Biochemist: The target is endonuclease YncB, of the thermonuclease family, from Rhodobacterales.

Target sequence: MINARPSRKLARLALAVFGLTLASTAIGAPRKIEGSVNKVRDVDTIVAVGTPVGLNGVDGAELGTKVGQDTRRWMLYHLRDKIVACDLSGERTCDRWVGECYLDRVDIGAASIAAGYALDCPRYSGGRYKGLEAPSAKSRIKRAKYCN

Starting nanobody sequence: EVQLVESGGGVVQPGGSLRLSCAASGFTLSEYTMYWYRQAAGIERELIASIFSEGGTHYVDSVKGRFTISRDNSENTMYLQMNSLRAEDTGLYYCARLKAVSAGDGPLTLENMYYWGQGTLVTVSS

Predicted starting complex, target first:
């Protein structure tokens, strides 16, 4: 019976494979995700394929306001039963990953700003969305100080 | 080619009604979120109503309860029923659909984010 010797060699090899598997389990959030939207937390935060994503450069109204609730409802209907594609930067803020998300190759953050339900956050967008801001949104939504 | 043609604008007294149409070609209207925008003189276009592909609707507060967005998929046409019209509803009314954008595009504007029609004028005056 030679099981002890081969088993120890197999155990060492299995430990090495397990060690490589553990190194593989260090994979963080994916850089790209594609799939269904599970939840819309607010106009600048969605959960896609179980991953919370903060829409980069989008400064939404607070959920406790009527504007915040209207924008969440708008985004929910916009994304309902749709497949979104998100490019994640690898940056994390609070409990979410920072990214840009698309529906049919349309930037959904841009869509929400153009609809008057969010403002540009130039610190993070570089001014990408400023030309989309509705006059009514600028009067209803106070731009967060960290966006400057 | 994507085309949108608005019609049904006109002159109406306060309290009156109009129905606008948006005929779409080059795409199936019910597969996209469609929008109504309006533009008063000297002001940027503003969103007033949306109809989502699944049929849900959304309205800004200034028109909620007075305006109704709808569509007829067999005619590939969207409508805006406007009731209880007010002087401040005067303006050029556009239907719109979002365009696809490329990753890394520069600054975005209403002009480069949407396909637009030519607009139809609504004048509310006594």
């Amino acid at each position: 019976m030679i099981n002890a010797r081969p088993s120890r060699k197999l155990a060492r090899l299995a430990l090495a494979v397990f060690g490589l598997t553990l190194a593989s389990t260090a994979i963080g959030a994916p850089r790209k995700i594609e799939g269904s939207v599970n939840k819309v937390r607010d106009v600048d935060t969605i959960v896609a394929v179980g991953t919370p994503v903060g829409l980069n450069g989008v400064d939404g109204a607070e959920l406790g306001t009527k504007v915040g609730q209207d924008t969440r409802r708008w985004m929910l209907y916009h994304l309902r039963d749709k497949i979104v594609a998100c490019d994640l930067s690898g940056e994390r803020t609070c409990d979410r990953w920072v990214g840009e998300c698309y529906l049919d190759r349309v930037d959904i953050g841009a869509a929400s700003i153009a609809a008057g339900y969010a403002l540009d956050c130039p610190r993070y967008s570089g001014g990408r969305y400023k030309g989309l801001e509705a006059p009514s949104a600028k009067s209803r939504i106070k731009r967060a100080k960290y966006c400057n | 080619e994507v085309q949108l043609v608005e019609s049904g604008g006109g002159v109406v007294q306060p309290g009156g009604s109009l129905r606008l149409s948006c005929a779409a070609s080059g795409f199936t209207l019910s597969e996209y979120t469609m929008y109504w925008y309006r533009q008063a003189a000297g002001i940027e276009r503003e969103l007033i109503a949306s109809i989502f592909s699944e049929g849900g609707t959304h309205y800004v507060d200034s028109v909620k309860g007075r305006f109704t967005i709808s569509r007829d998929n067999s005619e590939n046409t969207m409508y805006l029923q406007m009731n209880s019209l007010r002087a401040e509803d005067t303006g050029l009314y556009y239907c719109a659909r979002l365009k696809a954008v490329s990753a890394g595009d520069g600054p975005l504007t209403l002009e480069n984010m949407y396909y637009w029609g030519q607009g139809t004028l609504v004048t509310v005056s006594s």

Structural biologist: Every structure and outcome here is computed from predictions of the binding interface, not measured.

Biochemist: The first trial is L108->T in the binder's CDR3, numbering each chain sequentially. The leucine lies against target R128, Y129 and L132, and its backbone hydrogen-bonds to that of R128. Would ordering this variant give me a better binder?

Structural biologist: No, a far worse one is predicted, so the starting design remains our reference. The variant cannot be placed reliably on the target, which leaves the cause uncertain. Threonine branches close to the backbone and may disturb the loop in this design.

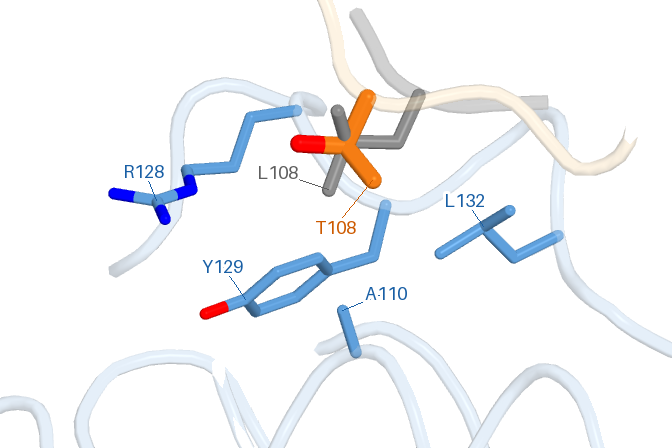
Binder L108->T beside target A110, R128, Y129 and L132, with the old side chain gray, the new one orange and target residues blue. Only one of the repeated predictions is pictured each time, with dashes for its possible hydrogen bonds; only those that persist from model to model count as bonds in the text.

Biochemist: Binder S50, in CDR2, just grazes target W74. What is your best estimate: does S50->M strengthen, weaken or preserve binding?

Structural biologist: Weakens, by this estimate, so serine stays. There is no dependable bound arrangement to inspect, but the much longer methionine may lack room beside the target's tryptophan.

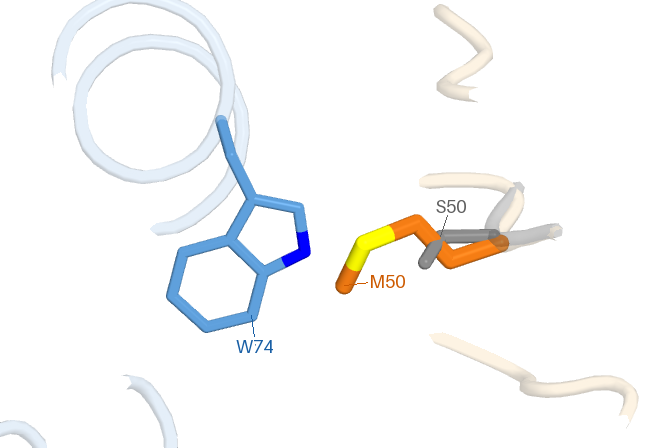
Binder S50->M, laid onto the earlier design's pose, beside target W74.

Biochemist: In CDR3, binder V101 makes a backbone-to-backbone hydrogen bond with target R105. Tell me whether V101->N improves the predicted affinity.

Structural biologist: No, predicted affinity drops, and we keep valine. The variant's position on the target is uncertain. Asparagine could in principle make the same backbone bond, so that contact doesn't explain the loss, though a shift in the loop's preferred shape might.

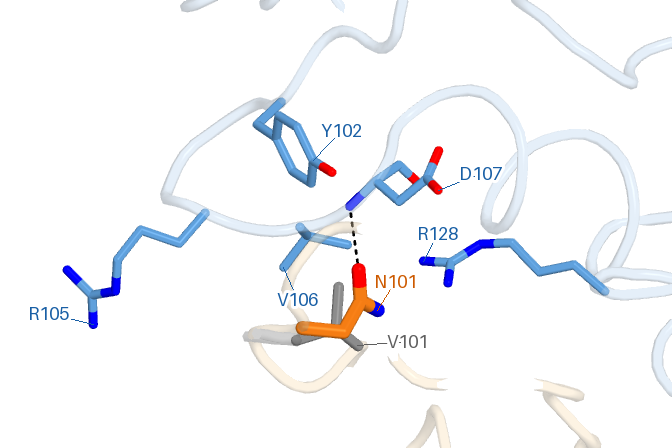
Binder V101->N with target R105, V106, D107 and R128.

Biochemist: Binder H58, in CDR2, rests against target W74 and Y117 and hydrogen-bonds to Y117. Would H58->K make the binder better?

Structural biologist: Probably not; it looks far worse, and the reference stands. No trustworthy complex emerges. My inference is that a flexible, positively charged side chain suits this aromatic surface poorly, especially with target R73 nearby.

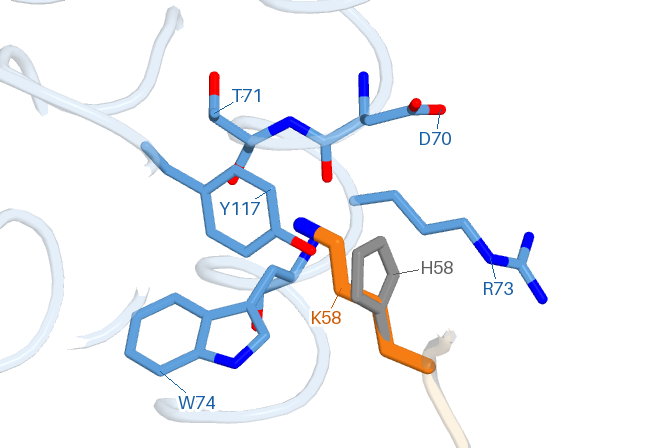
Binder H58->K, laid onto the earlier design's pose, with target D70, T71, R73, W74 and Y117.

Biochemist: Also in CDR2, binder F52 nestles against target W74, Y77 and H78. Would the F52->L variant outcompete the reference for the target?

Structural biologist: No, it is predicted to lose, so phenylalanine stays. How the variant would sit is unresolved. Leucine is still hydrophobic, but those target rings, presented together on a helix, probably pair better with a broad aromatic face.

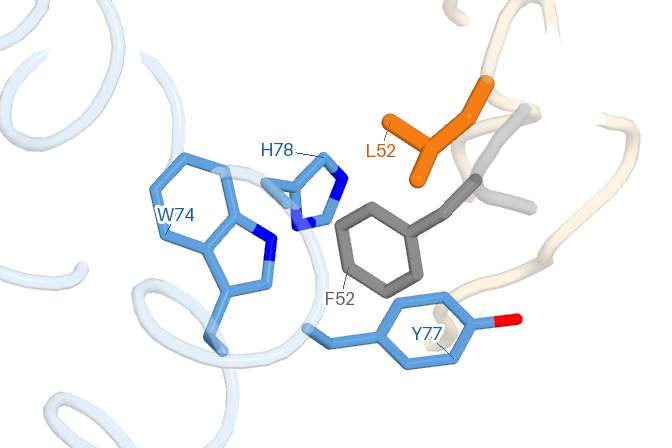
Binder F52->L with target W74, Y77 and H78.

Biochemist: Binder G56, in the same loop, only brushes target Y77. Does G56->D cost us anything in predicted binding?

Structural biologist: No, it gains binding in the prediction and becomes the reference. The aspartate lies against target Y77 and forms a salt bridge with R80, in the loop beyond the helix. Glycine has no side chain to offer either residue, so the added contact and complementary charge probably account for the gain.

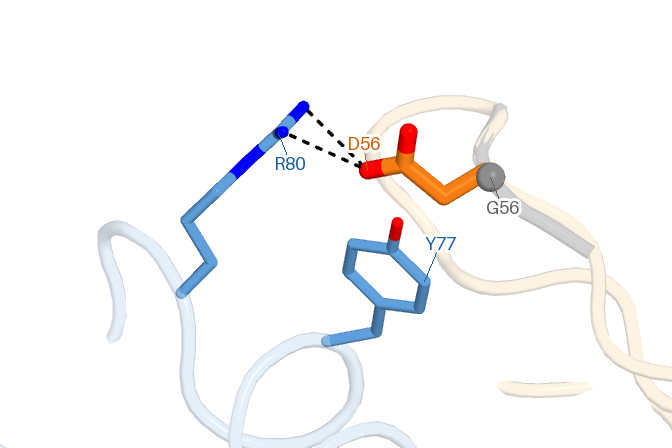
Binder G56->D with target Y77 and R80.

Biochemist: With D56 in place, we return to binder H58, which touches target W74 and hydrogen-bonds to Y117. Would ordering H58->L give me a better binder than I have now?

Structural biologist: Yes, a far better one is predicted, and it is carried forward. Leucine gives up the hydrogen bond and settles against target R73, W74 and Y77. Elsewhere, binder E31 gains a backbone hydrogen bond to target K82, while binder Y35 loses its close contact with target W74. A compact, nonpolar side chain seems to fit this helical face well enough to outweigh the lost bond.

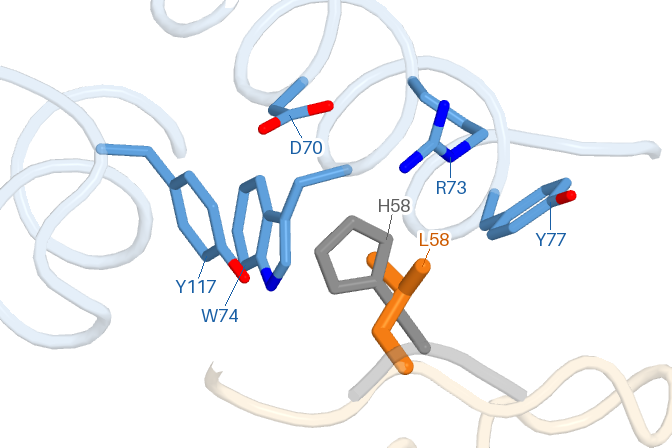
Binder H58->L with target D70, R73, W74, Y77 and Y117.

Biochemist: Binder L108 still contacts target R128, Y129 and L132, with its backbone bond to R128. By your estimate, does L108->P strengthen, weaken or preserve binding?

Structural biologist: Preserves it, by this estimate, and the reference keeps leucine. Proline retains only the contact with target L132. Binder L110 also loses contact with target A114, and binder D61 comes near the similarly charged target D70. Since all this is tolerated, the leucine's contacts with target R128 and Y129 appear dispensable in this design.

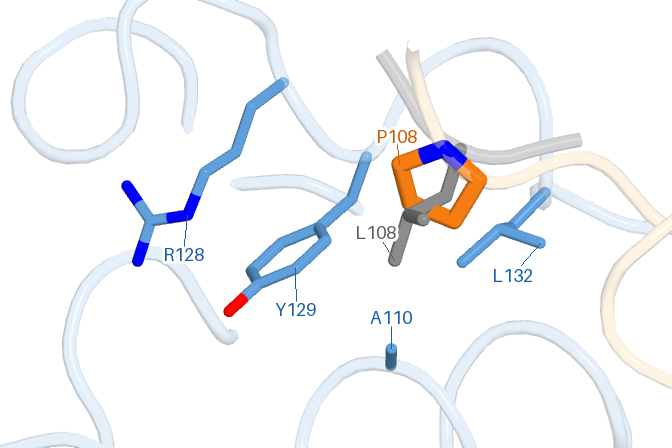
Binder L108->P with target A110, R128, Y129 and L132.

Biochemist: Binder L58 now sits against target R73, W74 and Y77. Can you tell me whether L58->Y improves the expected affinity?

Structural biologist: No, expected affinity drops sharply, so leucine stays. The prediction settles on no reliable placement. Tyrosine is longer, more rigid and tipped with a hydroxyl, and it may not fit where leucine does, even among aromatic neighbours.

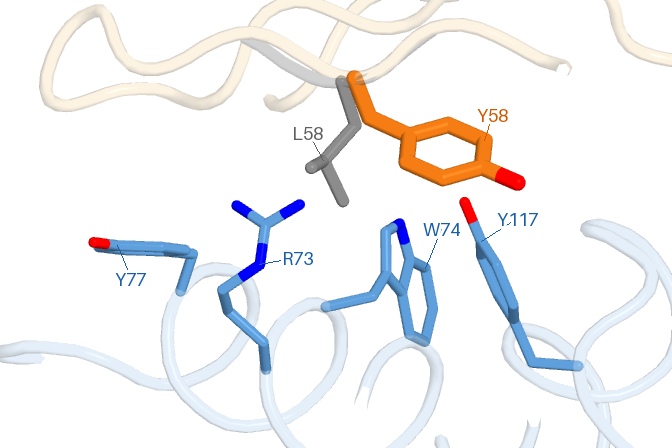
Binder L58->Y with target R73, W74, Y77 and Y117.

Biochemist: In CDR3, binder L110 touches target A114. Would L110->R make the binder better?

Structural biologist: Probably, yes; it is predicted to improve and becomes the reference. Arginine lies along target L132 and A134. Elsewhere, binder E54 gains contact with target D81, and binder K64 approaches the like charge of target K66. The arginine makes no salt bridge, so I suspect its reach matters more than its charge.

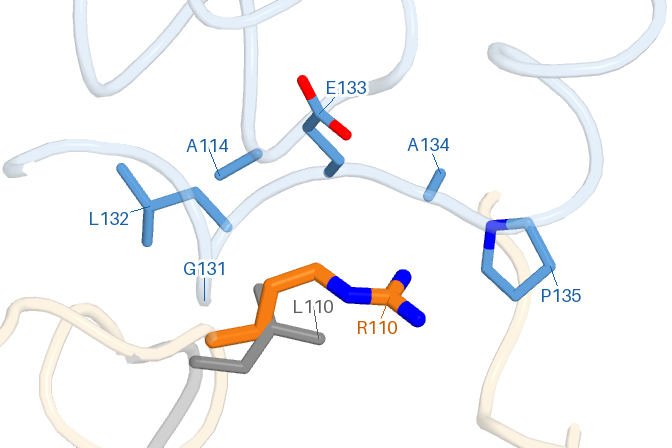
Binder L110->R with target A114, G131, L132, E133, A134 and P135.

Biochemist: Binder Y35, in CDR1, now only skims target W74 and H78. Would the Y35->W variant outcompete the reference?

Structural biologist: No, it is predicted to lose by a wide margin, and we keep tyrosine. Tryptophan does press against target W74, and binder Y114 gains a hydrogen bond to the backbone of target A114. But binder E31 loses its backbone bond to target K82, and binder Y32 loses contact with target D104. The larger ring may win its own contact by pushing the rest of CDR1 out of position.

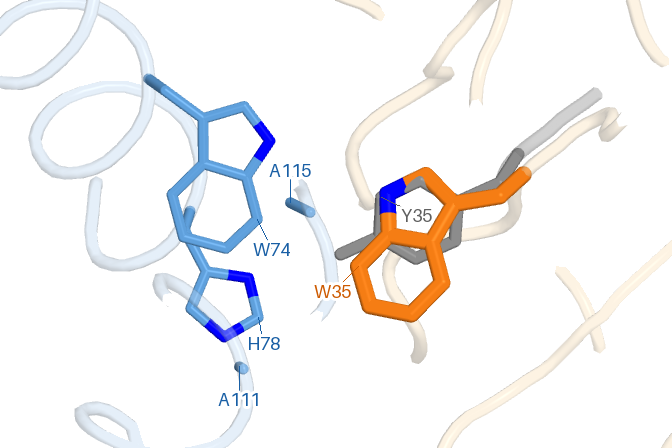
Binder Y35->W with target W74, H78, A111 and A115.

Biochemist: Binder R110 reaches target L132 and A134. Does R110->M cost us anything in modelled binding?

Structural biologist: No cost; modelled binding holds, and the reference keeps arginine. Methionine contacts target A114 and L132. An uncharged side chain doing about as well supports the idea that length and contact with L132 are what count.

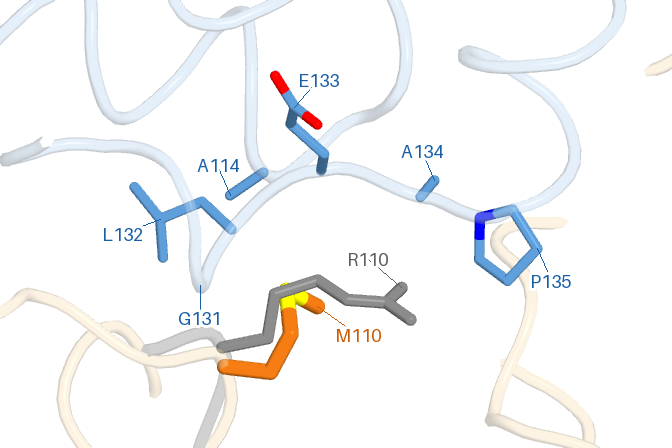
Binder R110->M with target A114, G131, L132, E133, A134 and P135.

Biochemist: In CDR1, binder T33 hydrogen-bonds to target H78. Would ordering T33->A get me a better binder?

Structural biologist: No, an equivalent one is predicted, so threonine stays. Alanine makes no persistent contact with the target. Binder L47, in the framework, picks up target Y117, while binder Y32 lets go of target D104. The hydrogen bond seems to add little, perhaps because water can satisfy the same groups.

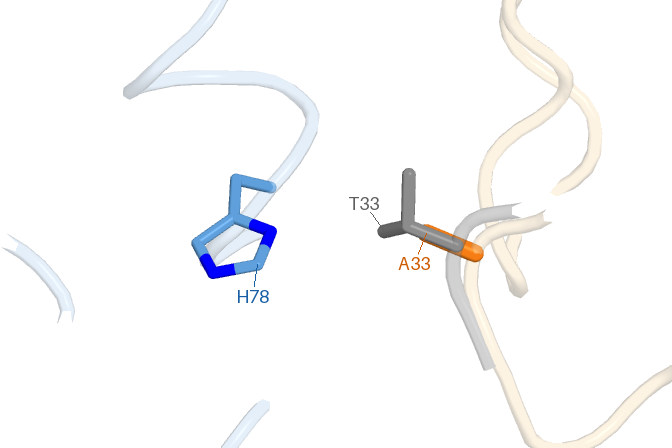
Binder T33->A beside target H78.

Biochemist: Back at binder R110, lying along target L132 and A134, do you estimate that R110->N strengthens, weakens or preserves binding?

Structural biologist: Weakens, by this estimate, and arginine stays. Asparagine makes only glancing contact with target A114, G131 and L132, and binder Y32 loses target D104. It is probably too short and polar to cover the surface that arginine and methionine reach.

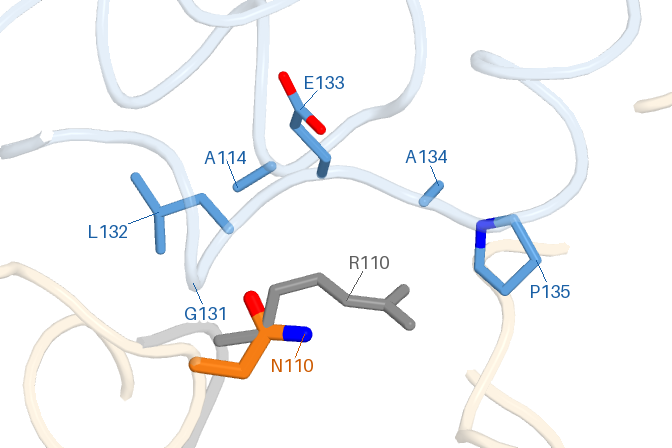
Binder R110->N with target A114, G131, L132, E133, A134 and P135.

Biochemist: In the current reference, binder L108 leans on target Y129 and L132. Tell me whether L108->D improves the computed affinity.

Structural biologist: No, computed affinity is steady, and the reference is unchanged. Aspartate hardly reaches target G131 and L132, and binder D61 nears the like charge of target D70. However, binder R110 gains a hydrogen bond to the backbone of target A114, which binder M113 now touches too, so the loop may compensate. The contacts don't explain why threonine fares so much worse than proline or aspartate, though that trial uses the starting design, which may be less forgiving.

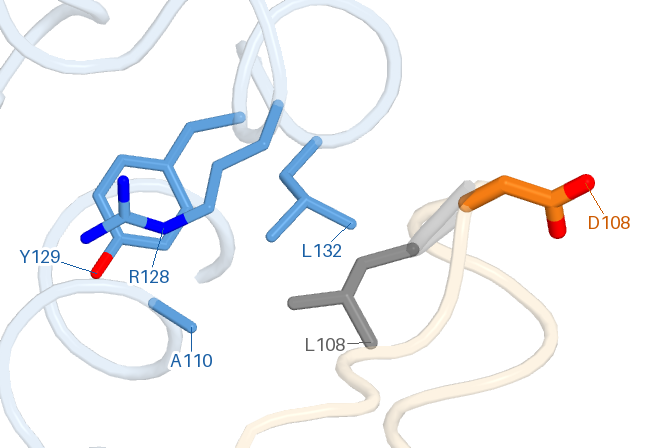
Binder L108->D with target A110, R128, Y129 and L132.

Biochemist: Consider binder T33 again, with its hydrogen bond to target H78. Would T33->S make the binder better?

Structural biologist: Probably not; it looks unchanged, so we keep threonine. Serine only grazes target H78, and binder E31 and Y32 lose their contacts with target K82 and D104. Meanwhile, binder E54 gains a salt bridge with target K82, and binder D56 fits more closely against target R80. These shifts may offset each other, and as with alanine, the bond to H78 appears optional.

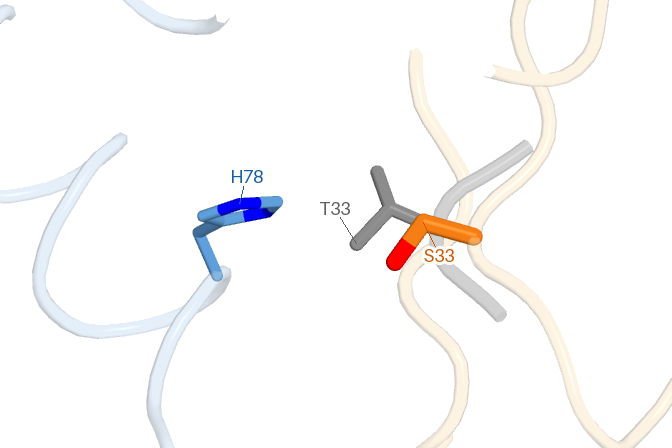
Binder T33->S beside target H78.

Biochemist: Which design ranks best overall?

Structural biologist: The one carrying G56->D + H58->L + L110->R. It is predicted to bind far better than the start, and its interface is modelled with confidence.

Final sequence: EVQLVESGGGVVQPGGSLRLSCAASGFTLSEYTMYWYRQAAGIERELIASIFSEGDTLYVDSVKGRFTISRDNSENTMYLQMNSLRAEDTGLYYCARLKAVSAGDGPLTRENMYYWGQGTLVTVSS

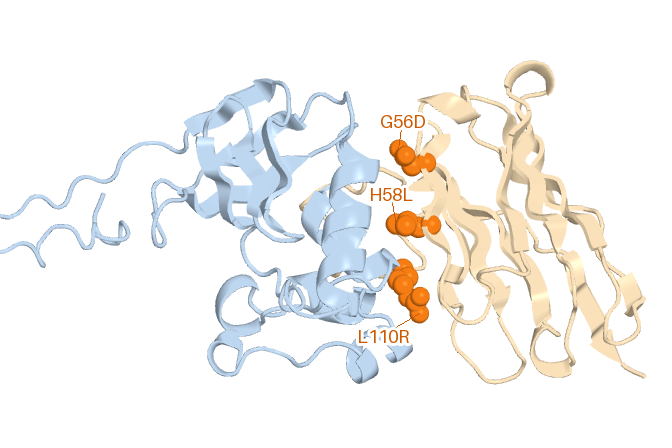
The whole final complex, with the target pale blue, the binder pale orange and the side chains that differ from the start as orange spheres.

Biochemist: What does this target want from a binder?

Structural biologist: The predictions favor a CDR2 closely fitted to the target helix bearing R73, W74, Y77 and H78. On the binder, that means an aromatic ring at 52, a compact hydrophobic leucine at 58, and an aspartate at 56 to pair with target R80.

In CDR3, they favor a long side chain at binder 110, arginine or methionine, that reaches target L132. Binder L98, M113 and Y114 cover the nonpolar surface around target V106, A110, A111 and A114, although no trial tests them. Binder 33 accepts other small residues, and 108 accepts proline or aspartate in the improved designs.

They disfavor extra bulk at binder 35 and 50, as tryptophan and methionine respectively, along with leucine at 52, lysine or tyrosine at 58, and asparagine at 101 or 110. Threonine at 108 is also one to avoid, at least in the starting design.